# Designing a minibinder for NADH-quinone oxidoreductase subunit E

The target is subunit E of bacterial NADH-quinone oxidoreductase, an enzyme of the respiratory chain. The binding site spans helices and loops, mixing aromatic and aliphatic side chains with polar ones.

Target sequence: MFKTEFEFPEELKTKLQEHINYFPKKRQAILLCLHEIQNYYGYIPPESLKPLADMLELPLNHVEGVVAFYDMFDREDKAKYRIRVCVSIVCHLMGTNKLLKALENILGIKPGEVTPDGKFKIVPVQCLGACSEAPVFMVNDDEYKFESEVQLNEILSRYT

The starting binder, a helical protein of 84 residues: SHHLSPAERRREIFLEARRLARQFERRVRREIAESGDGERIADLERLLEIGKDIYDGAVWEYRPEGNVSLLNDFIYMVRRELAQ

The predicted pose of the binder on its target:
């Protein structure tokens, strides 16, 4: 059974086009578009990459290259929210291990795993670029400073 | 200081991204100049092109009072590449 061509839903396509129109060159929108797609589906559907490349006027292998270079873009695991935690040595000195342990206690999963309901994925990353502000974590696009397991639980409870 | 304002923190991220962009370009161009391998040179030129696209978009989107996520994405990518 052949699948028809992949098409972005109209609400998503509109947002992608808005991002593309915002930048002086279409290709400059690539990261914002990829984040938009991942937020919409919970991952990057492999079949979405060609339509995106066409909208950006880029070769497919260029878009594939961007997705492959970022471990934050997930082509396999669907998750509604991605909790990015910096595990670099600088962030470790600021207490990242306590943050990771608190996440494991609250969510019942290890780093790299998705909760059974598909809601959260814990994504260890090497650096978020805010090393002086560690321990910092992000839930999708929302940035937070870790203070305690109680505070973390309250923050995560906001994500339905 | 651990009491940086949100705007001060965002400005630090912008300055770091700018510094890394210059370092990344210099590193990659040096490797191109030193390589005798045509396949390696082509890969490095593509890496420069990807990096430029990402950086230009992140700088264009940057607002001191707003979103810096694309700058953080760029910093993450460049640090990974520089560590290799």
């Amino acid at each position: 059974m052949f699948k028809t061509e992949f098409e972005f839903p109209e609400e998503l396509k509109t947002k992608l086009q808005e991002h593309i129109n915002y930048f002086p060159k279409k290709r400059q929108a690539i990261l914002l578009c990829l984040h938009e797609i991942q937020n919409y589906y919970g991952y990057i559907p492999p079949e979405s990459l060609k339509p995106l490349a066409d909208m950006l006027e880029l070769p497919l292998n260029h878009v594939e290259g961007v997705v492959a270079f970022y471990d934050m873009f997930d082509r396999e695991d669907k998750a509604k929210y991605r909790i990015r935690v910096c595990v670099s040595i600088v962030c470790h000195l600021m207490g990242t291990n306590k943050l990771l342990k608190a996440l494991e206690n609250i969510l019942g999963i290890k780093p790299g795993e998705v909760t059974p309901d598909g809601k959260f994925k814990i994504v260890p990353v090497q650096c978020l670029g805010a090393c002086s502000e560690a321990p910092v974590f992000m839930v999708n696009d929302d940035e937070y400073k870790f203070e305690s397991e109680v505070q973390l639980n309250e923050i995560l409870s906001r994500y339905t | 200081s651990h009491h940086l304002s949100p705007a001060e923190r965002r400005r630090e991220i912008f300055l770091e991204a700018r510094r890394l962009a210059r370092q990344f370009e210099r590193r990659v161009r040096r490797e191109i100049a030193e390589s005798g391998d045509g396949e390696r040179i082509a890969d490095l030129e593509r890496l420069l092109e990807i990096g430029k696209d990402i950086y230009d978009g992140a700088v264009w989107e940057y607002r001191p009072e707003g979103n810096v996520s694309l700058l953080n994405d760029f910093i993450y990518m460049v640090r990974r590449e520089l560590a290799q």

None of these binders was made or tested; all structures and binding effects are predictions. Each variant is built on and compared with the incumbent, the best design so far, and edits always refer to the binder.

## Helix 3 and its neighbours

Binder Met77 rests against target Tyr70, which binder Phe74 only grazes. With F74W and M77E, would the modelled complex be more or less stable?

Result: Less stable. No reliable pose emerges. Placing a charge against an aromatic ring may be costly, though the bulkier tryptophan could also be responsible.

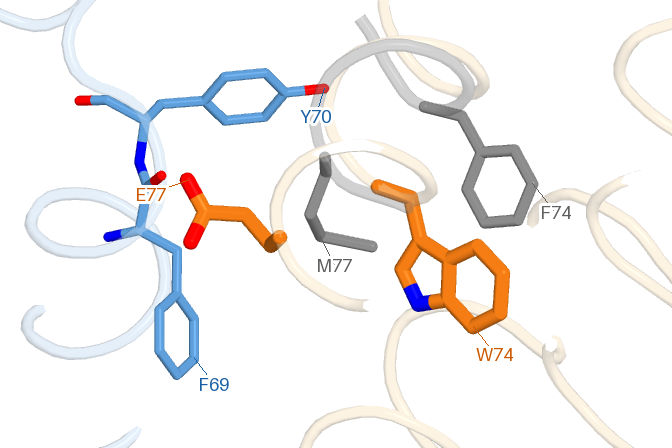
M77E and F74W near target Phe69 and Tyr70, with old side chains gray, new ones orange and target residues blue. Dashes in these pictures mark polar contacts in a single prediction; the text counts only contacts that most of the models share.

Binder Asp73 hydrogen-bonds to target His35, meets Tyr70 through packing and a backbone hydrogen bond, and forms a salt bridge with Arg84. Should D73S with F74I, at the lightly touching position next door, count as a predicted gain of binding?

Result: No, it is predicted to lose binding. The binder's placement becomes uncertain. Serine may be too short to reach those partners, but its effect cannot be separated from the isoleucine's.

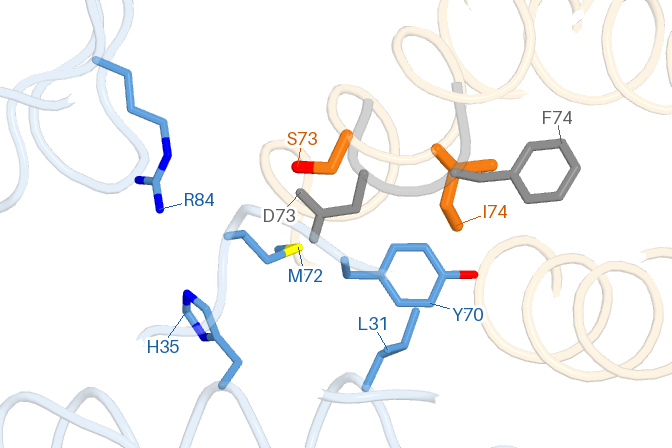
D73S and F74I near target His35, Tyr70 and Arg84.

Binder Asn72 lies against target Leu128, and binder Arg79 against target Cys127. Do N72H and R79F make a better binder in the model?

Result: No, a worse one. There is no dependable pose, so contacts cannot explain the loss. Rigid rings may fit this edge poorly.

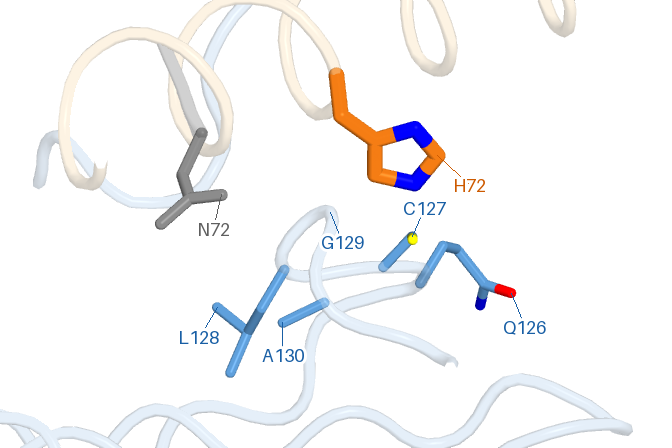
N72H beside target Cys127 and Leu128.

## From the Tyr22 patch to His35

Binder Glu61 skims target Tyr22 and Phe23, while binder Asp73 engages target His35, Tyr70 and Arg84. Are E61L and D73E expected to increase affinity?

Result: Yes, a large increase is expected, and this variant becomes the incumbent. The pose shifts. Binder Leu61 packs on target Tyr22; binder Glu73 keeps the hydrogen bond to target His35 and packs against it and Met72, giving up Tyr70 and Arg84. Binder Glu49 and Tyr76 also lose some packing. Leucine plausibly suits the aromatic patch, and glutamate offers a carboxylate with longer reach, but neither can be credited alone.

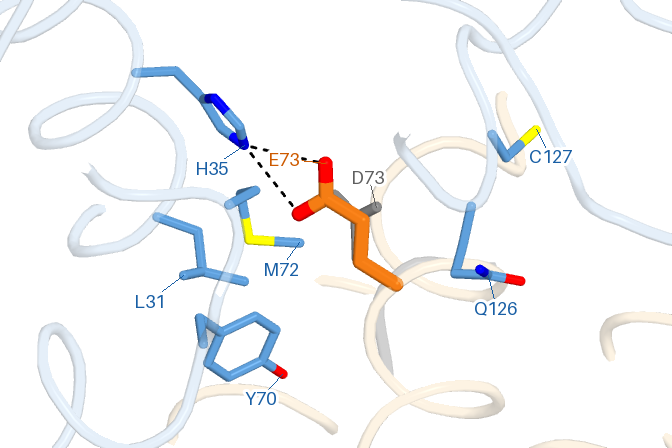
D73E among target His35, Tyr70 and Met72.

Binder Gly57 sits lightly by target Phe23 and Gln28, binder Leu61 covers target Tyr22, and binder Leu70 meets target Leu31 and Leu32. Suppose G57S, L61M and L70S were introduced: what would happen to predicted binding?

Result: It would probably weaken sharply. The model cannot settle on a pose. Serine likely removes useful leucine packing at position 70 and may crowd position 57.

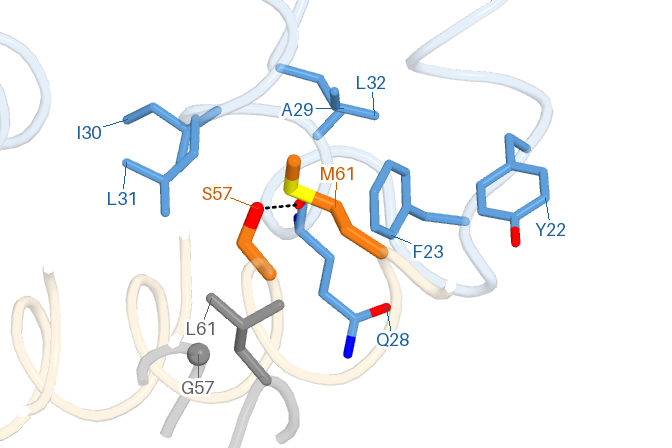
G57S and L61M near target Tyr22, Phe23 and Gln28.

Binder Gly57 just reaches target Phe23 and Gln28, and binder Glu73 contacts target His35 and Met72. Is modelled complex formation favoured or disfavoured by G57Q and E73F?

Result: Strongly disfavoured. No trustworthy pose is found. Phenylalanine cannot supply the hydrogen bond to target His35, and glutamine may need more room than glycine leaves.

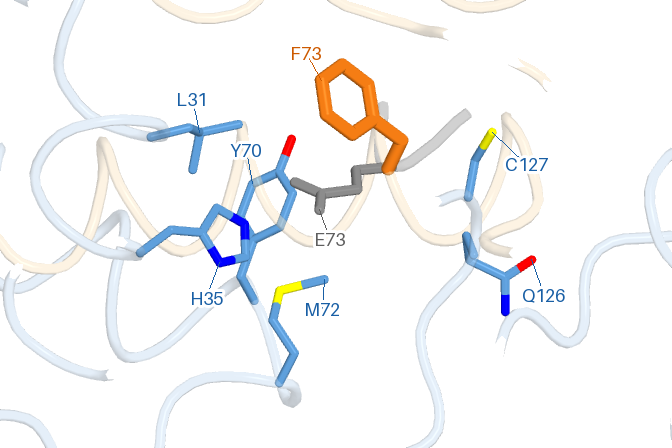
E73F beside target His35, Tyr70 and Met72.

## Helix 2 along Arg27 and His62

Binder Asp53 packs and forms a salt bridge with target Arg27, and hydrogen-bonds to His62; binder Gly57 brushes target Phe23 and Gln28. With D53I and G57A, would the predicted complex be more or less stable?

Result: Much less stable. Binder Ile53 still touches target Arg27 but loses both polar bonds, while binder Ala57 presses on target Phe23 and Gln28. The binder shifts, gaining packing at target His62 and Phe23, but its Leu47, Arg80 and Glu81 lose hold of target Phe69. The missing charge is a likely cause, and even a methyl group at 57 might push the helix aside.

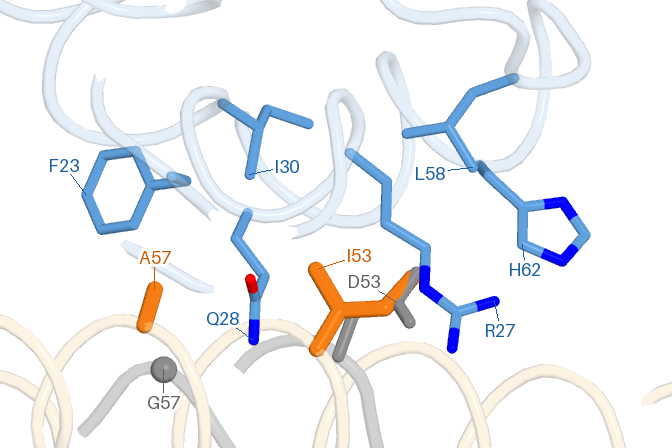
D53I and G57A near target Phe23, Arg27, Gln28 and His62.

Binder Arg46 leans on target Asn61, binder Pro64 hardly reaches target Tyr22, and binder Asn67, in a loop, has no lasting contact. Should R46Y, P64W and N67T together be considered a predicted gain of binding?

Result: No, the predicted loss is large. Yet binder Tyr46 packs on target Asn61 and His62 and hydrogen-bonds to their backbone, and binder Glu65 gains packing and a hydrogen bond with target Tyr22. Binder Trp64 remains marginal and Thr67 uninvolved. The contacts do not explain this outcome.

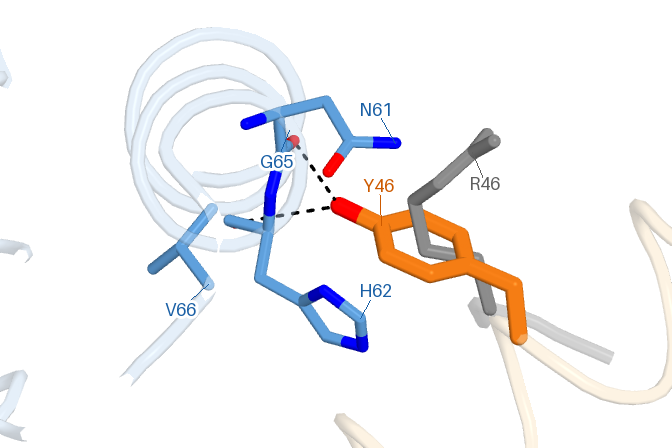
R46Y beside target Asn61 and His62.

## Around Phe69 and Tyr70

Binder Val68, in the loop before helix 3, makes no regular target contact, and binder Phe74 only grazes target Tyr70. Do V68L and F74M make a better binder in the model?

Result: No, a far worse one. The pose is unreliable. With so little contact to lose, these residues may instead support the binder's own fold.

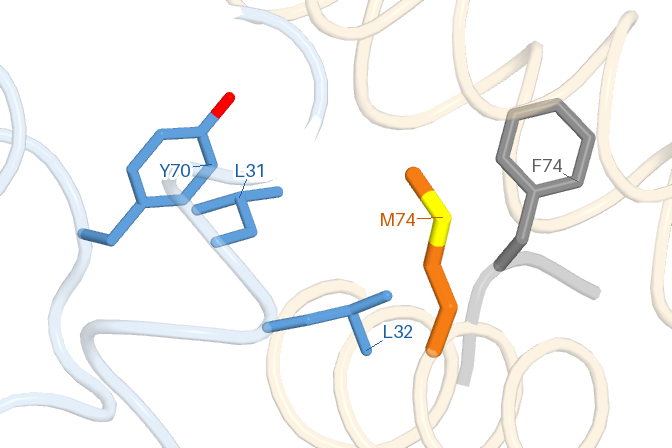
F74M near target Leu31, Leu32 and Tyr70.

Binder Leu47 packs on target Phe69, and binder Met77 on target Phe69 and Tyr70. Binder Tyr76 hydrogen-bonds to target Asp71 and touches Gln126. Are L47D, Y76I and M77E expected to increase affinity?

Result: No; a large decrease is expected. No convincing pose remains. Carboxylates probably make poor covers for these aromatic rings, and isoleucine lacks tyrosine's hydrogen-bonding hydroxyl.

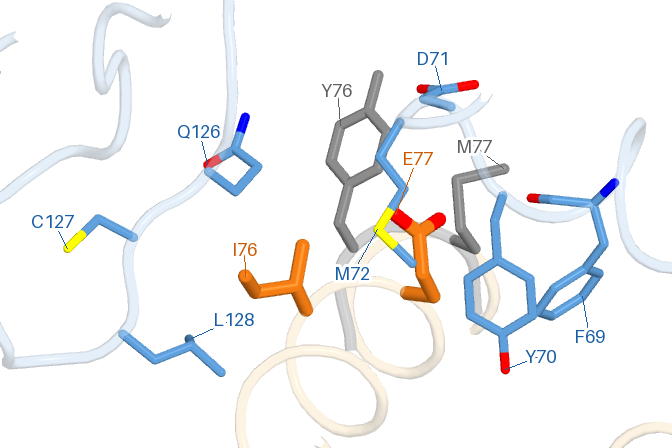
M77E and Y76I near target Phe69, Tyr70, Asp71 and Gln126.

## The aromatic ends of the site

Binder Trp60 covers target Tyr22, Phe23 and Pro24 and hydrogen-bonds to the Tyr22 backbone. Binder Pro64 skims that tyrosine, while binder Glu81 lies against target Phe69. Suppose W60F, P64K and E81Y were introduced: what would happen to predicted binding?

Result: It would likely improve, and this variant becomes the incumbent. Binder Phe60 retains the packing without the hydrogen bond, and binder Tyr81 meets target Phe69. Binder Lys64 and Glu65 now pack on target Tyr22, the glutamate also hydrogen-bonding to it. Pairing aromatic rings and replacing a helix proline could both help, though their shares are unknown.

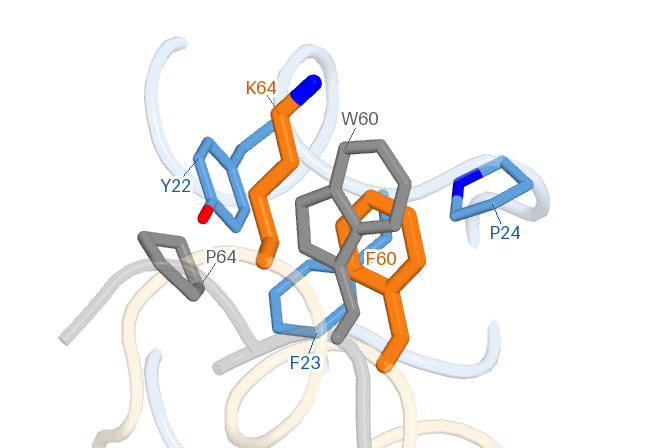
W60F and P64K beside target Tyr22, Phe23 and Pro24.

Binder Glu65 now bonds to and packs on target Tyr22, whereas binder Asn72 no longer has a steady partner. Is modelled complex formation favoured or disfavoured by E65A and N72L?

Result: Neither; it is about the same, and the incumbent stays. Binder Ala65 scarcely reaches target Tyr22, and binder Leu72 finds no lasting contact. The glutamate's hydrogen bond seems dispensable, perhaps because water competes for it.

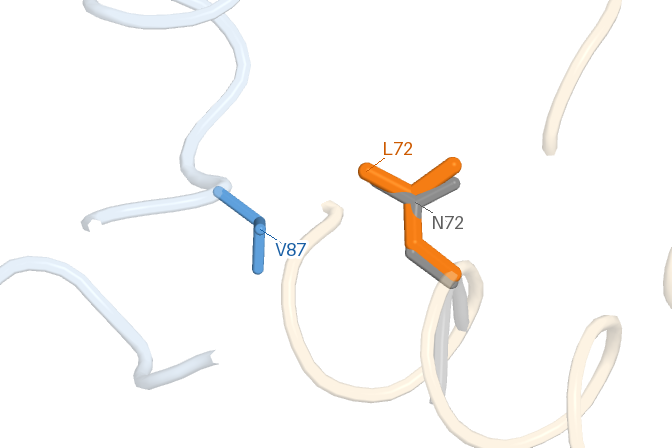
N72L with target Val87.

## The hydrophobic centre

Binder Ile54 nestles against target Leu31, Val66 and Tyr70. Binder Phe74 grazes that tyrosine, and binder Ile75 has no regular target contact. With I54W, F74V and I75F, would the predicted complex be more or less stable?

Result: Much less stable. Binder Trp54 trades target Tyr70 for Phe69, binder Val74 loses touch, and binder Phe75 reaches target Ile89. Binder Glu73 adds packing and a hydrogen bond with target Tyr70. Despite these new contacts, the changes in size may disturb the fit between the helices and the target.

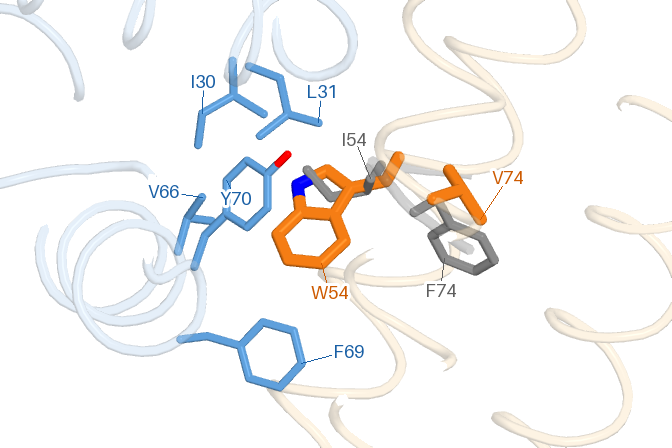
I54W and F74V near target Leu31, Val66, Phe69 and Tyr70.

Binder Arg80 forms a salt bridge with target Asp71, while binder Ile54 meets target Leu31, Val66 and Tyr70. Should I54W with R80S count as a predicted gain of binding?

Result: No, it is predicted to lose binding. Binder Ser80 drops the salt bridge, and binder Trp54 trades target Val66 for Phe69, while binder Glu73 and Tyr76 gain contact with target Tyr70. Both tryptophan variants fall short, suggesting excess bulk, though the lost charge pair may also matter.

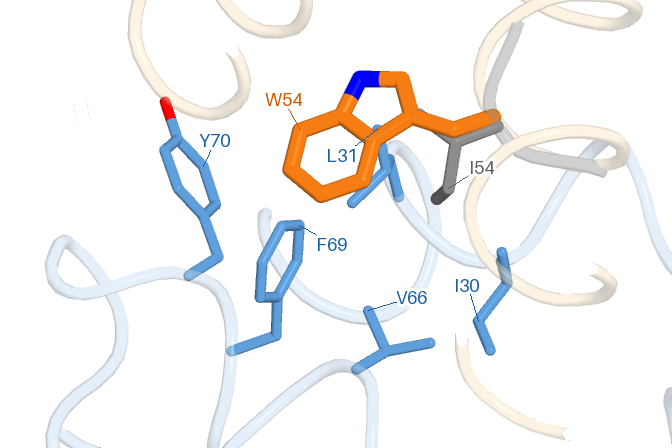
I54W among target Leu31, Val66, Phe69 and Tyr70.

## Polar contacts at Asn61, Tyr22 and His35

Binder Arg46 hydrogen-bonds to target Asn61 and packs on it and His62. Binder Leu61 and Glu65 flank target Tyr22, the glutamate with a hydrogen bond. Do R46M, L61M and E65L make a better binder in the model?

Result: No, a worse one. Binder Met46 and Leu65 keep their packing but lose the hydrogen bonds, while binder Met61 extends to target Phe23 and Leu32. Since alanine was tolerated at 65, losing the arginine or adding a flexible methionine at 61 seems a likelier cause.

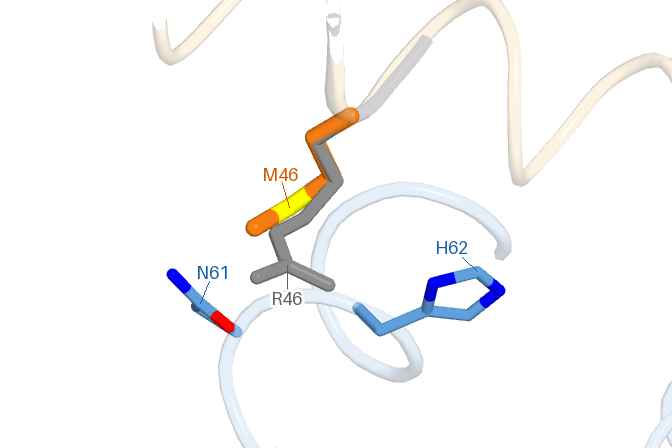
R46M beside target Asn61 and His62.

Binder Ser5, in a loop, has no steady target contact. Binder Glu73 hydrogen-bonds to target His35 and packs on it, Met72 and Gln126. Are S5T and E73M expected to increase affinity?

Result: No; a decrease is expected. Binder Thr5 stays uninvolved. Binder Met73 packs on target Leu31, His35, Tyr70 and Met72 but cannot keep the hydrogen bond, whose loss probably outweighs the added hydrophobic contact.

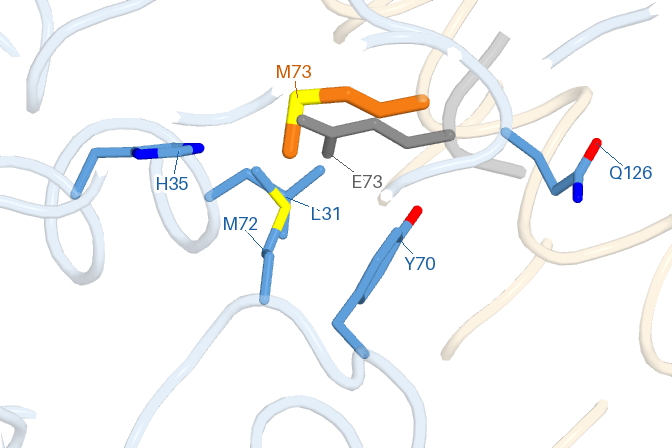
E73M among target Leu31, His35, Tyr70 and Met72.

## What this target wants

The best design carries W60F, E61L, P64K, D73E and E81Y. It is predicted to bind far better than the start, with a confidently modelled interface.

Its sequence: SHHLSPAERRREIFLEARRLARQFERRVRREIAESGDGERIADLERLLEIGKDIYDGAVFLYRKEGNVSLLNEFIYMVRRYLAQ

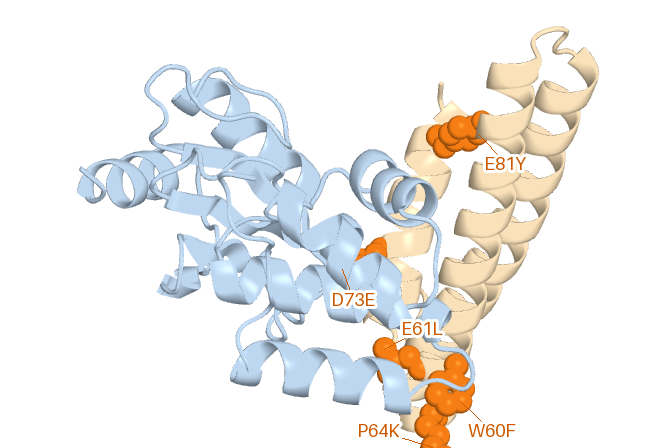
The final complex, with the target pale blue, the binder pale orange and side chains that differ from the start as orange spheres.

Because edits came in groups, preferences at single positions are inferences. The predictions favor a hydrophobic centre, with binder Ile50, Ile54 and Leu70 covering target Val66, Leu31 and Leu32, and binder Phe24, Leu47, Met77 and Tyr81 around target Phe69. The target's Tyr22 patch suits an aromatic ring at binder position 60, leucine at 61 and lysine's long chain at 64.

They also favor specific polar partners: binder Glu73 for target His35, binder Glu49 and Asp53 for target Arg27, and binder arginines at 46 and 80 for target Asn61 and Asp71. Binder positions 65 and 72 appear more tolerant.

The predictions argue against acids at binder positions 47 and 77, tryptophan at 54, and hydrophobic replacements for the carboxylates at 53 and 73. Binder Gly57 and Phe74 seem best left alone, since every variant changing either was predicted to bind worse, although both touch the target only lightly.